Side-chain replacements in a minibinder against an MPN domain protein

The starting design was a 67-residue helical minibinder, modelled against an MPN domain-containing protein from Chloroflexota.

Target sequence: MKYADLPKSEQPSHKIHEYGGKVLTPAELLALATFGMPSTSEKLGELYKEYGGLSRIPRHRILEIDGLGEKTADAIQAIVELTRREIVARKPDRVSIHCPQDAADLVMYEMSQLEVEQLRVILINTRNEVMRVVNLYQGTANSSNVRISEVFRDAIRENATGIILVHNHPSGNPDPSPEDVQLTRAAAESGKMLDIRVFDHIIVGANGTYRSLKEAGLGF

Starting binder: SDDDLRDREYTPEQKRVFRREFRRLLDYGEEGMEDLMREFRRHYAEPDFKEALRRLAARLKERALRR

Backbone model:
Amino acid sequence: MKYADLPKSEQPSHKIHEYGGKVLTPAELLALATFGMPSTSEKLGELYKEYGGLSRIPRHRILEIDGLGEKTADAIQAIVELTRREIVARKPDRVSIHCPQDAADLVMYEMSQLEVEQLRVILINTRNEVMRVVNLYQGTANSSNVRISEVFRDAIRENATGIILVHNHPSGNPDPSPEDVQLTRAAAESGKMLDIRVFDHIIVGANGTYRSLKEAGLGF
Amino acid sequence: SDDDLRDREYTPEQKRVFRREFRRLLDYGEEGMEDLMREFRRHYAEPDFKEALRRLAARLKERALRR
Repeated sequence: MKYADLPKSEQPSHKIHEYGGKVLTPAELLALATFGMPSTSEKLGELYKEYGGLSRIPRHRILEIDGLGEKTADAIQAIVELTRREIVARKPDRVSIHCPQDAADLVMYEMSQLEVEQLRVILINTRNEVMRVVNLYQGTANSSNVRISEVFRDAIRENATGIILVHNHPSGNPDPSPEDVQLTRAAAESGKMLDIRVFDHIIVGANGTYRSLKEAGLGF
Repeated sequence: SDDDLRDREYTPEQKRVFRREFRRLLDYGEEGMEDLMREFRRHYAEPDFKEALRRLAARLKERALRR
């Protein structure tokens, strides 16, 4: 069955032209975006609901749907990437960090969606403005493999006066491990020696959650 | 101990010397940085700490260059 076999008022193309995208279900939106059929698009819609967002759907789950292949998986990945770029492009030219929420907001969209752990360092100038976000590692075992020299390398080279550590837990639980606390403590002490403030360590979980180790009194 | 290190305040000169030596080693790799940090923690209040740190950093740099 094709969408063209439905009454015109039920066709996603007619609905979006007449009433805009707000009246469409996720399945109907995915059908338009991927040129899909009703049956496969409903299964994609179920995955969208199951994972809580398009970017969270594992590629292999799309490929398991009969009638879908690499082309549809690539299209979805391209949509996610374009969305990521649009969100990043709307950020102010200078982002200031005044509280843990500001740091979390800077990285939440990207890092909450990661399937593997990544550790990043936010470089901060004397005006509390973000200079750059540096990616230190991804897909490695745990925070015990991170050298303190790596944490401060770019801050020293670029003359940052402060840093914020951020990483994600793919499990969705933003609570710190003992290793996360140990890394934070080592970073804070080394920051004192290097005259670079370690403002916080933010752990990003699922569904917009995060934990500030500074607010929790862990490692500082 | 860890508690002792957390409570210590470093003078501006101590921090400046450590930051300079840390920066020098970054250009040659990161091997030995933990040793440099350990030496600073143990000796920062001693009158000869600047020269000791410089000598350690020079040795670590030479090891990095030989690879």

Every structure here, like every gain, loss or tie, was computed rather than measured. Residues numbered above 67 belong to the target, and the others named here belong to the binder.

The binder sat mainly on its second and third helices. Phe18, Phe22, Met37 and Phe40 covered a hydrophobic patch formed by target Ile148, Ile156, Met193 and Leu194, with polar contacts around it. This design was the first current lead, and each variant was made from, and compared with, the lead of the moment.

Variant 1. Tyr10→Trp changed a loop residue that hydrogen-bonded to target Glu189 and rested against Lys192 and Met193. The binder was predicted to be far looser than the current lead. No reliable bound arrangement emerged. Tryptophan lacks the hydroxyl and is bulkier, so a lost hydrogen bond or crowding may have been responsible.

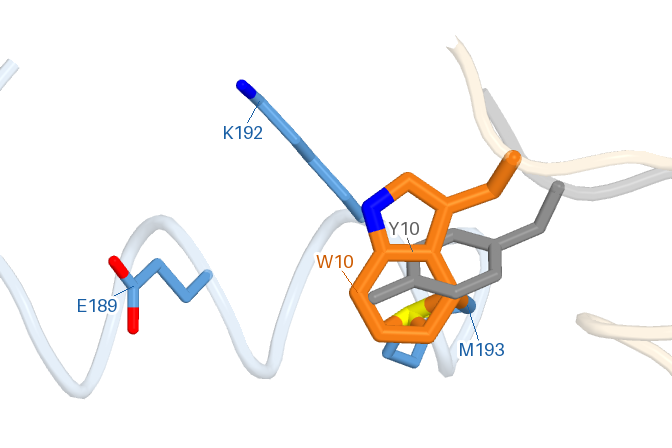
Tyr10→Trp, with the old side chain gray, the new one orange, and target Glu189, Lys192 and Met193 blue. Throughout, dashed lines are the polar contacts of just the one model drawn; the discussion ignores those that don't recur across predictions.

Variant 2. Leu26→Glu replaced a helix 2 side chain lying against target Arg153 and Ile156, at a position whose backbone hydrogen-bonded to Arg157. Under this replacement, predicted affinity fell sharply. The binder could not be placed with confidence. Despite the nearby arginines, a carboxylate probably made a poor cover for Ile156.

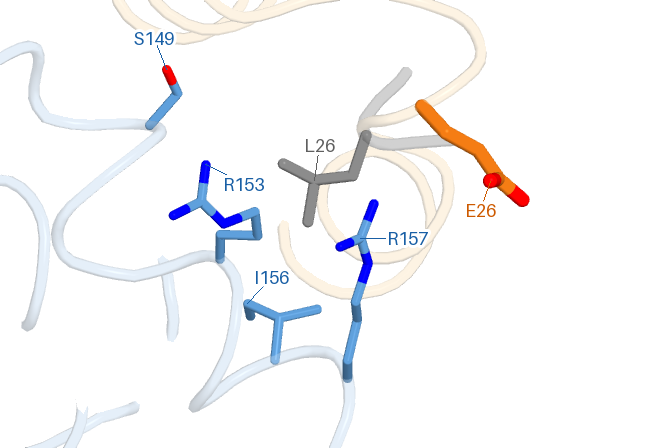
Leu26→Glu, laid onto the earlier pose, near target Arg153, Ile156 and Arg157.

Variant 3. Arg6→Glu reversed a charge in helix 1 that had no steady target contact. Were it adopted, the target would be expected to be held about as tightly, so the lead stood. Glu6 came near the like-charged target Glu189, apparently at little cost.

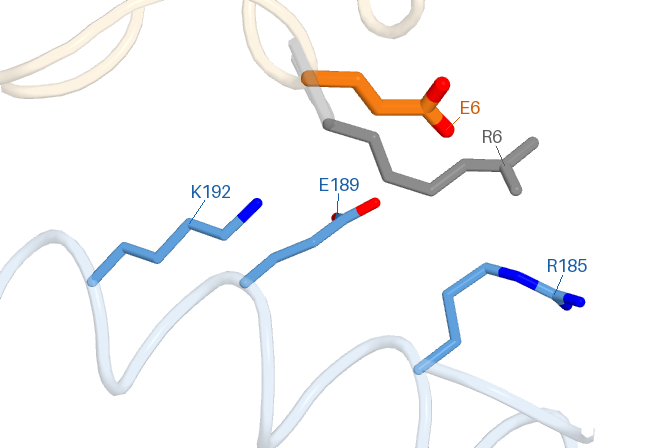
Arg6→Glu beside target Arg185, Glu189 and Lys192.

Variant 4. Arg6→Asp, at that same position, came with Met37→Glu, which removed a helix 3 side chain touching target Ile148 and Met193. Given this pair, the model expected diminished binding. The binder's placement was uncertain. Burying a charge in the hydrophobic patch seemed the likelier cause, though neither replacement was tested alone.

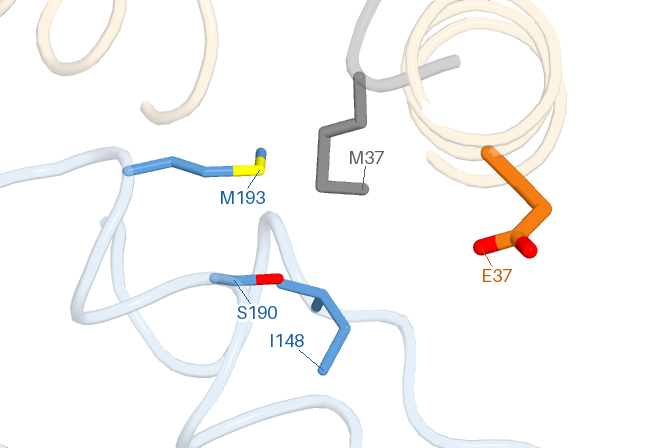
Met37→Glu, laid onto the earlier pose, with target Ile148, Ser190 and Met193.

Variant 5. Leu5→Arg altered a helix 1 residue with no lasting target contact, while Lys15→Asp altered the helix 2 salt-bridge partner of target Asp195. Modelled binding was far looser than the current lead's. No trustworthy pose was found. Repulsion between Asp15 and target Asp195 was a plausible reason, although Arg5 may have contributed.

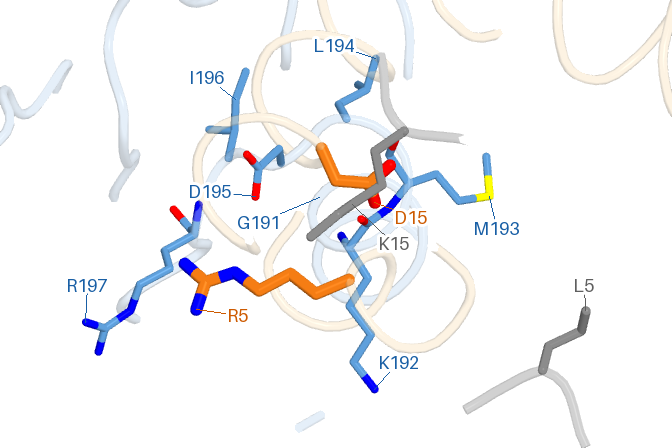
Lys15→Asp and Leu5→Arg, laid onto the earlier pose, along target Gly191 to Arg197.

Variant 6. Lys15→Gln was paired with Glu30→Pro in helix 3. Lys15 had bridged to target Asp195, while Glu30 had touched Ser149 and bridged to Arg153 but also pressed against the like-charged Glu150. Under these replacements, predicted affinity rose greatly, and the variant became the current lead. Gln15 stayed against target Asp195 and hydrogen-bonded to the backbone of Lys192, and Pro30 rested on Arg147. The new hydrogen bond, relief of repulsion or proline's suitability for a helix's first turn may have outweighed the lost salt bridges.

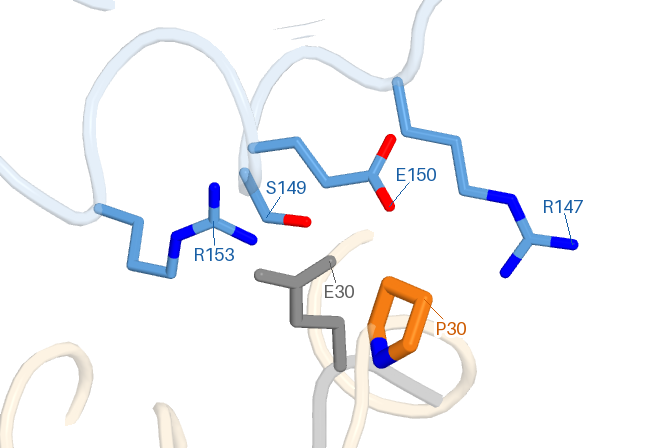
Glu30→Pro among target Arg147, Ser149, Glu150 and Arg153.

Variant 7. Met33→Tyr enlarged a helix 3 residue that leaned on target Ser149. Were it adopted, the predicted hold on the target would be far weaker. Tyr33 still touched Ser149, so the contacts did not explain the loss. Perhaps a rigid ring fitted less well than flexible methionine.

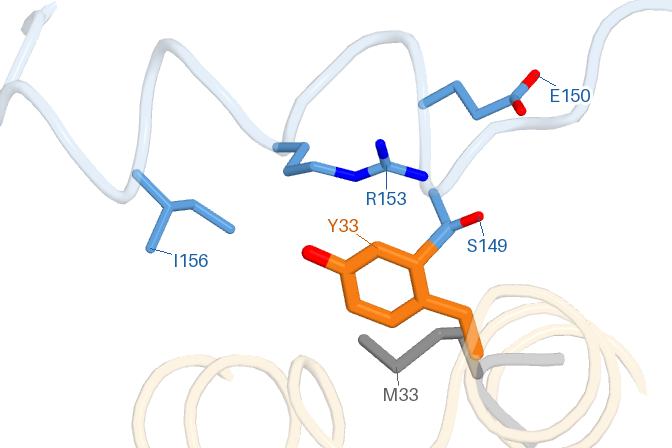
Met33→Tyr near target Ser149, Glu150, Arg153 and Ile156.

Variant 8. Arg6→Asp was combined with Gln15→Lys. In the current lead, Arg6 only grazed target Phe220, and Gln15 touched Asp195 and bonded to the Lys192 backbone. Given both changes, the model expected weaker binding. Asp6 had no steady partner, and Lys15 regained its salt bridge to Asp195 but lost the backbone bond. That bond may have been worth more, though an effect of Asp6 could not be excluded.

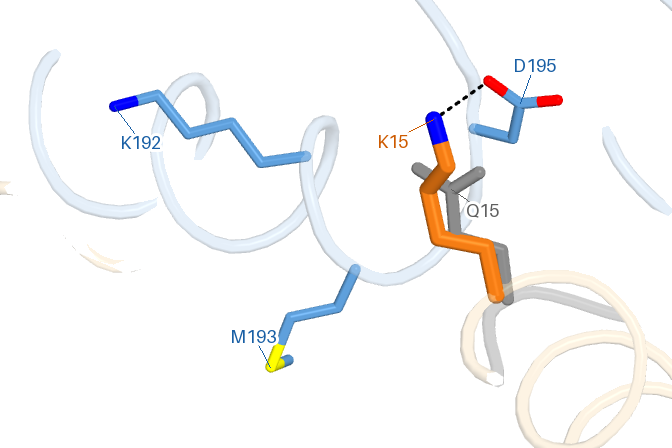
Gln15→Lys with target Lys192, Met193 and Asp195.

Variant 9. Arg6→Lys kept the positive charge on the residue that brushed target Phe220. The binder was predicted to be on par with the current lead, which was retained. Lys6 only skimmed target Lys192. As with glutamate, the tie suggested that this side chain contributed little.

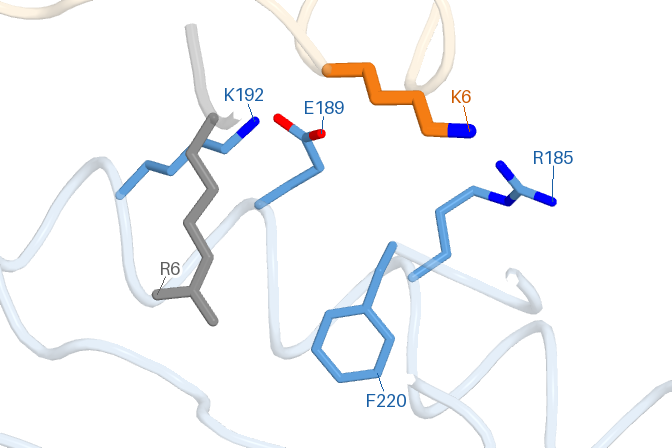
Arg6→Lys, with the old binder laid onto the new pose, near target Lys192 and Phe220.

Variant 10. Arg19→Gly and Phe40→Val shrank residues in helices 2 and 3. Arg19 had lain against target Ile156 and Ile196 and hydrogen-bonded to the Leu194 backbone, and Phe40 had covered Met193. Under this pair, computed affinity dropped steeply. No convincing complex formed in the model. Lost packing at either site, or glycine's tendency to loosen a helix, could have been the cause.

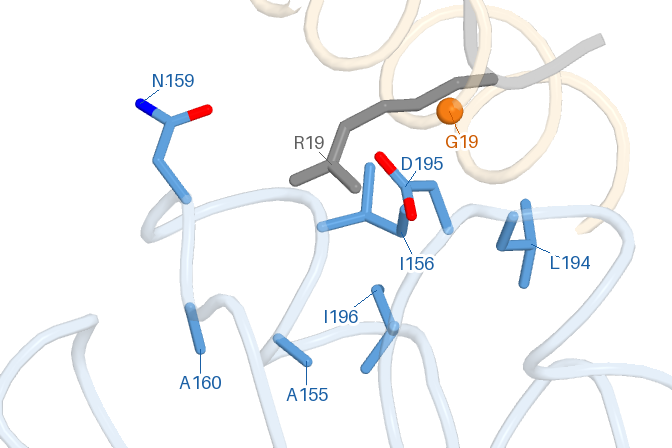
Arg19→Gly, laid onto the earlier pose, facing target Ile156, Leu194 and Ile196.

Variant 11. Phe22→Tyr and Met37→Gln added polarity where Phe22 met target Ser149, Ile156 and Leu194, and Met37 met Ile148 and Met193. Were both adopted, the modelled hold would be about equally tight, so neither was carried forward. Tyr22 kept the same neighbours, and Gln37 touched Met193 and hydrogen-bonded to Ser190, while binder Arg19 lost contact with Ile156. The new bond may have offset the lost packing, a neutral amide being easier to bury than a glutamate.

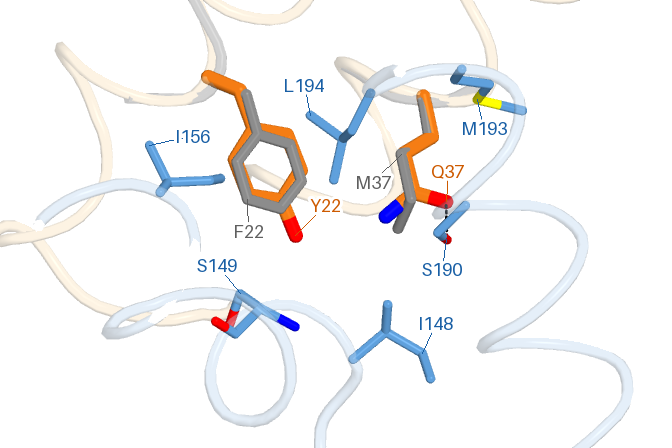
Phe22→Tyr and Met37→Gln, with the old binder laid onto the new pose, by target Ile156, Ser190, Met193 and Leu194.

Variant 12. Ala52→Arg changed a helix 4 position away from the target. Given this replacement, the model expected improved binding, and it joined the current lead. Arg52 made no steady target contact either, so any benefit was presumably indirect, perhaps through the binder's fold or overall charge.

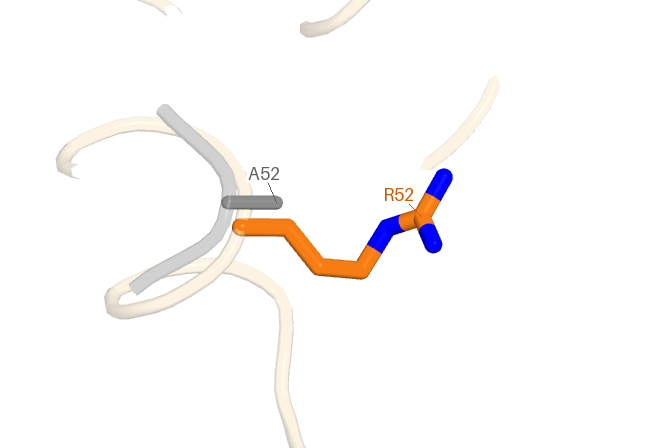
Ala52→Arg, with no target residue close enough to draw.

Variant 13. Asp35→Glu and His43→Val replaced helix 3 residues that had no persistent target contact. The binder was predicted to be tighter than the current lead and took its place. Neither new residue engaged the target, but other contacts shifted. Arg23 exchanged packing against target Arg157 for a hydrogen bond to Asn159, Pro30 reached Glu150, and Glu34 bonded to the Ile148 backbone. One or both replacements may have adjusted how the helices sat.

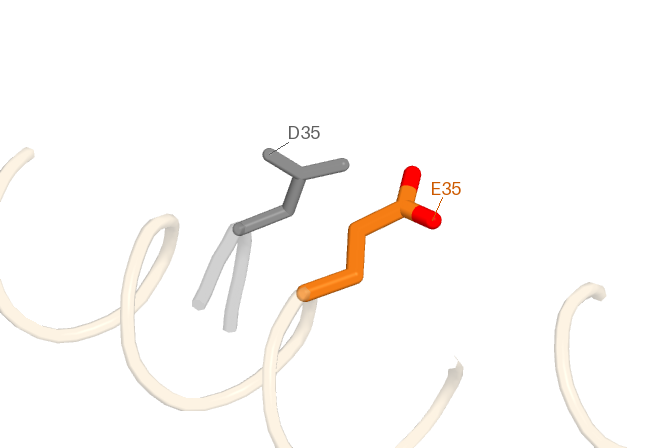
Asp35→Glu, with no target residue within drawing distance.

Variant 14. Phe18→Tyr and Arg19→Met changed neighbours in helix 2. Phe18 had rested on target Met193 and Leu194, while Arg19 had touched Ile156 and bonded to the Leu194 backbone. Under these replacements, predicted affinity declined. Tyr18 kept its partners, and Met19 lay against Ile156, Leu194 and Ile196 without the hydrogen bond. Binder Met37 also lost contact with Ser149, and Arg41 its bond to Ser190. The missing bonds or a buried tyrosine hydroxyl may have accounted for the decline.

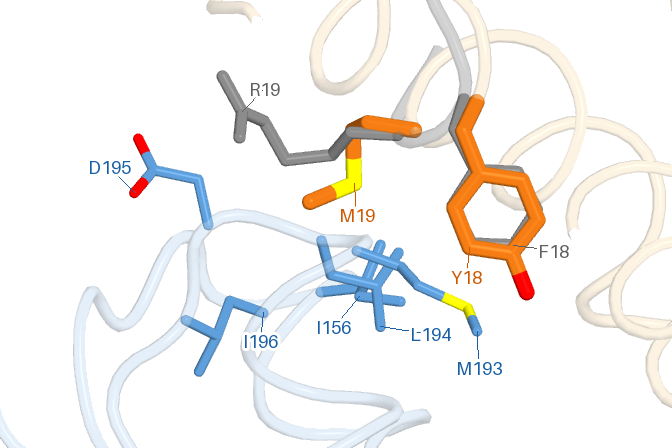
Arg19→Met and Phe18→Tyr against target Ile156, Met193, Leu194 and Ile196.

Variant 15. Leu5→Phe came with Glu34→Arg. Leu5 by now touched target Glu189, and Glu34 in helix 3 hydrogen-bonded to the Ser149 side chain and the backbone of Ile148 and Ser149. Were the pair adopted, the target would be expected to be held more weakly. Phe5 had no steady contact, Arg34 lay against the like-charged target Arg147, and binder Arg41 lost its bond to Ser190. Trading a hydrogen-bond acceptor for a repelling charge probably hurt, though Phe5 may have shared the blame.

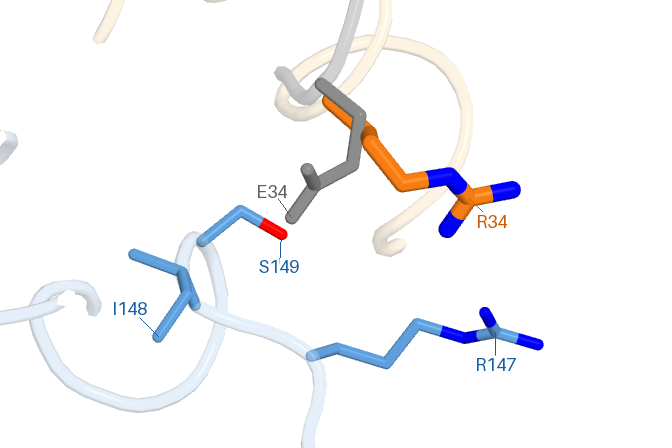
Glu34→Arg beside target Arg147, Ile148 and Ser149.

The best design overall was variant 13, which carried Lys15→Gln, Glu30→Pro, Asp35→Glu, His43→Val and Ala52→Arg. It was predicted to bind far better than the start, with a confidently modelled interface.

Final binder: SDDDLRDREYTPEQQRVFRREFRRLLDYGPEGMEELMREFRRVYAEPDFKERLRRLAARLKERALRR

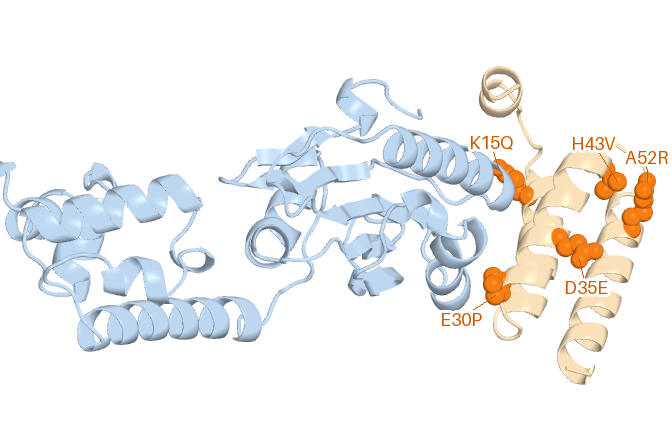
The final complex, with the target pale blue, the binder pale orange and side chains that differ from the start as orange spheres.

Against this target, the predictions favored a largely hydrophobic centre, with binder Phe18, Phe22, Leu26, Met37 and Phe40 covering target Ile148, Ile156, Met193 and Leu194, and Met33 alongside on Ser149. Tyr22 and Gln37 were tolerated together. Around that centre they favored hydrogen bonds: Tyr10 to target Glu189, Arg41 to Ser190, and Gln15, Arg19, Arg23 and Glu34 to the target's backbone. Proline at position 30 was favored in company with Gln15. Position 6 accepted either charge, and changes away from the interface also helped.

The predictions disfavored larger rings at positions 10 and 33 and an acid at 26. On the less certain evidence of paired replacements, they also argued against acids at 15 and 37, a positive charge at 34, giving up Arg19 and shrinking Phe40.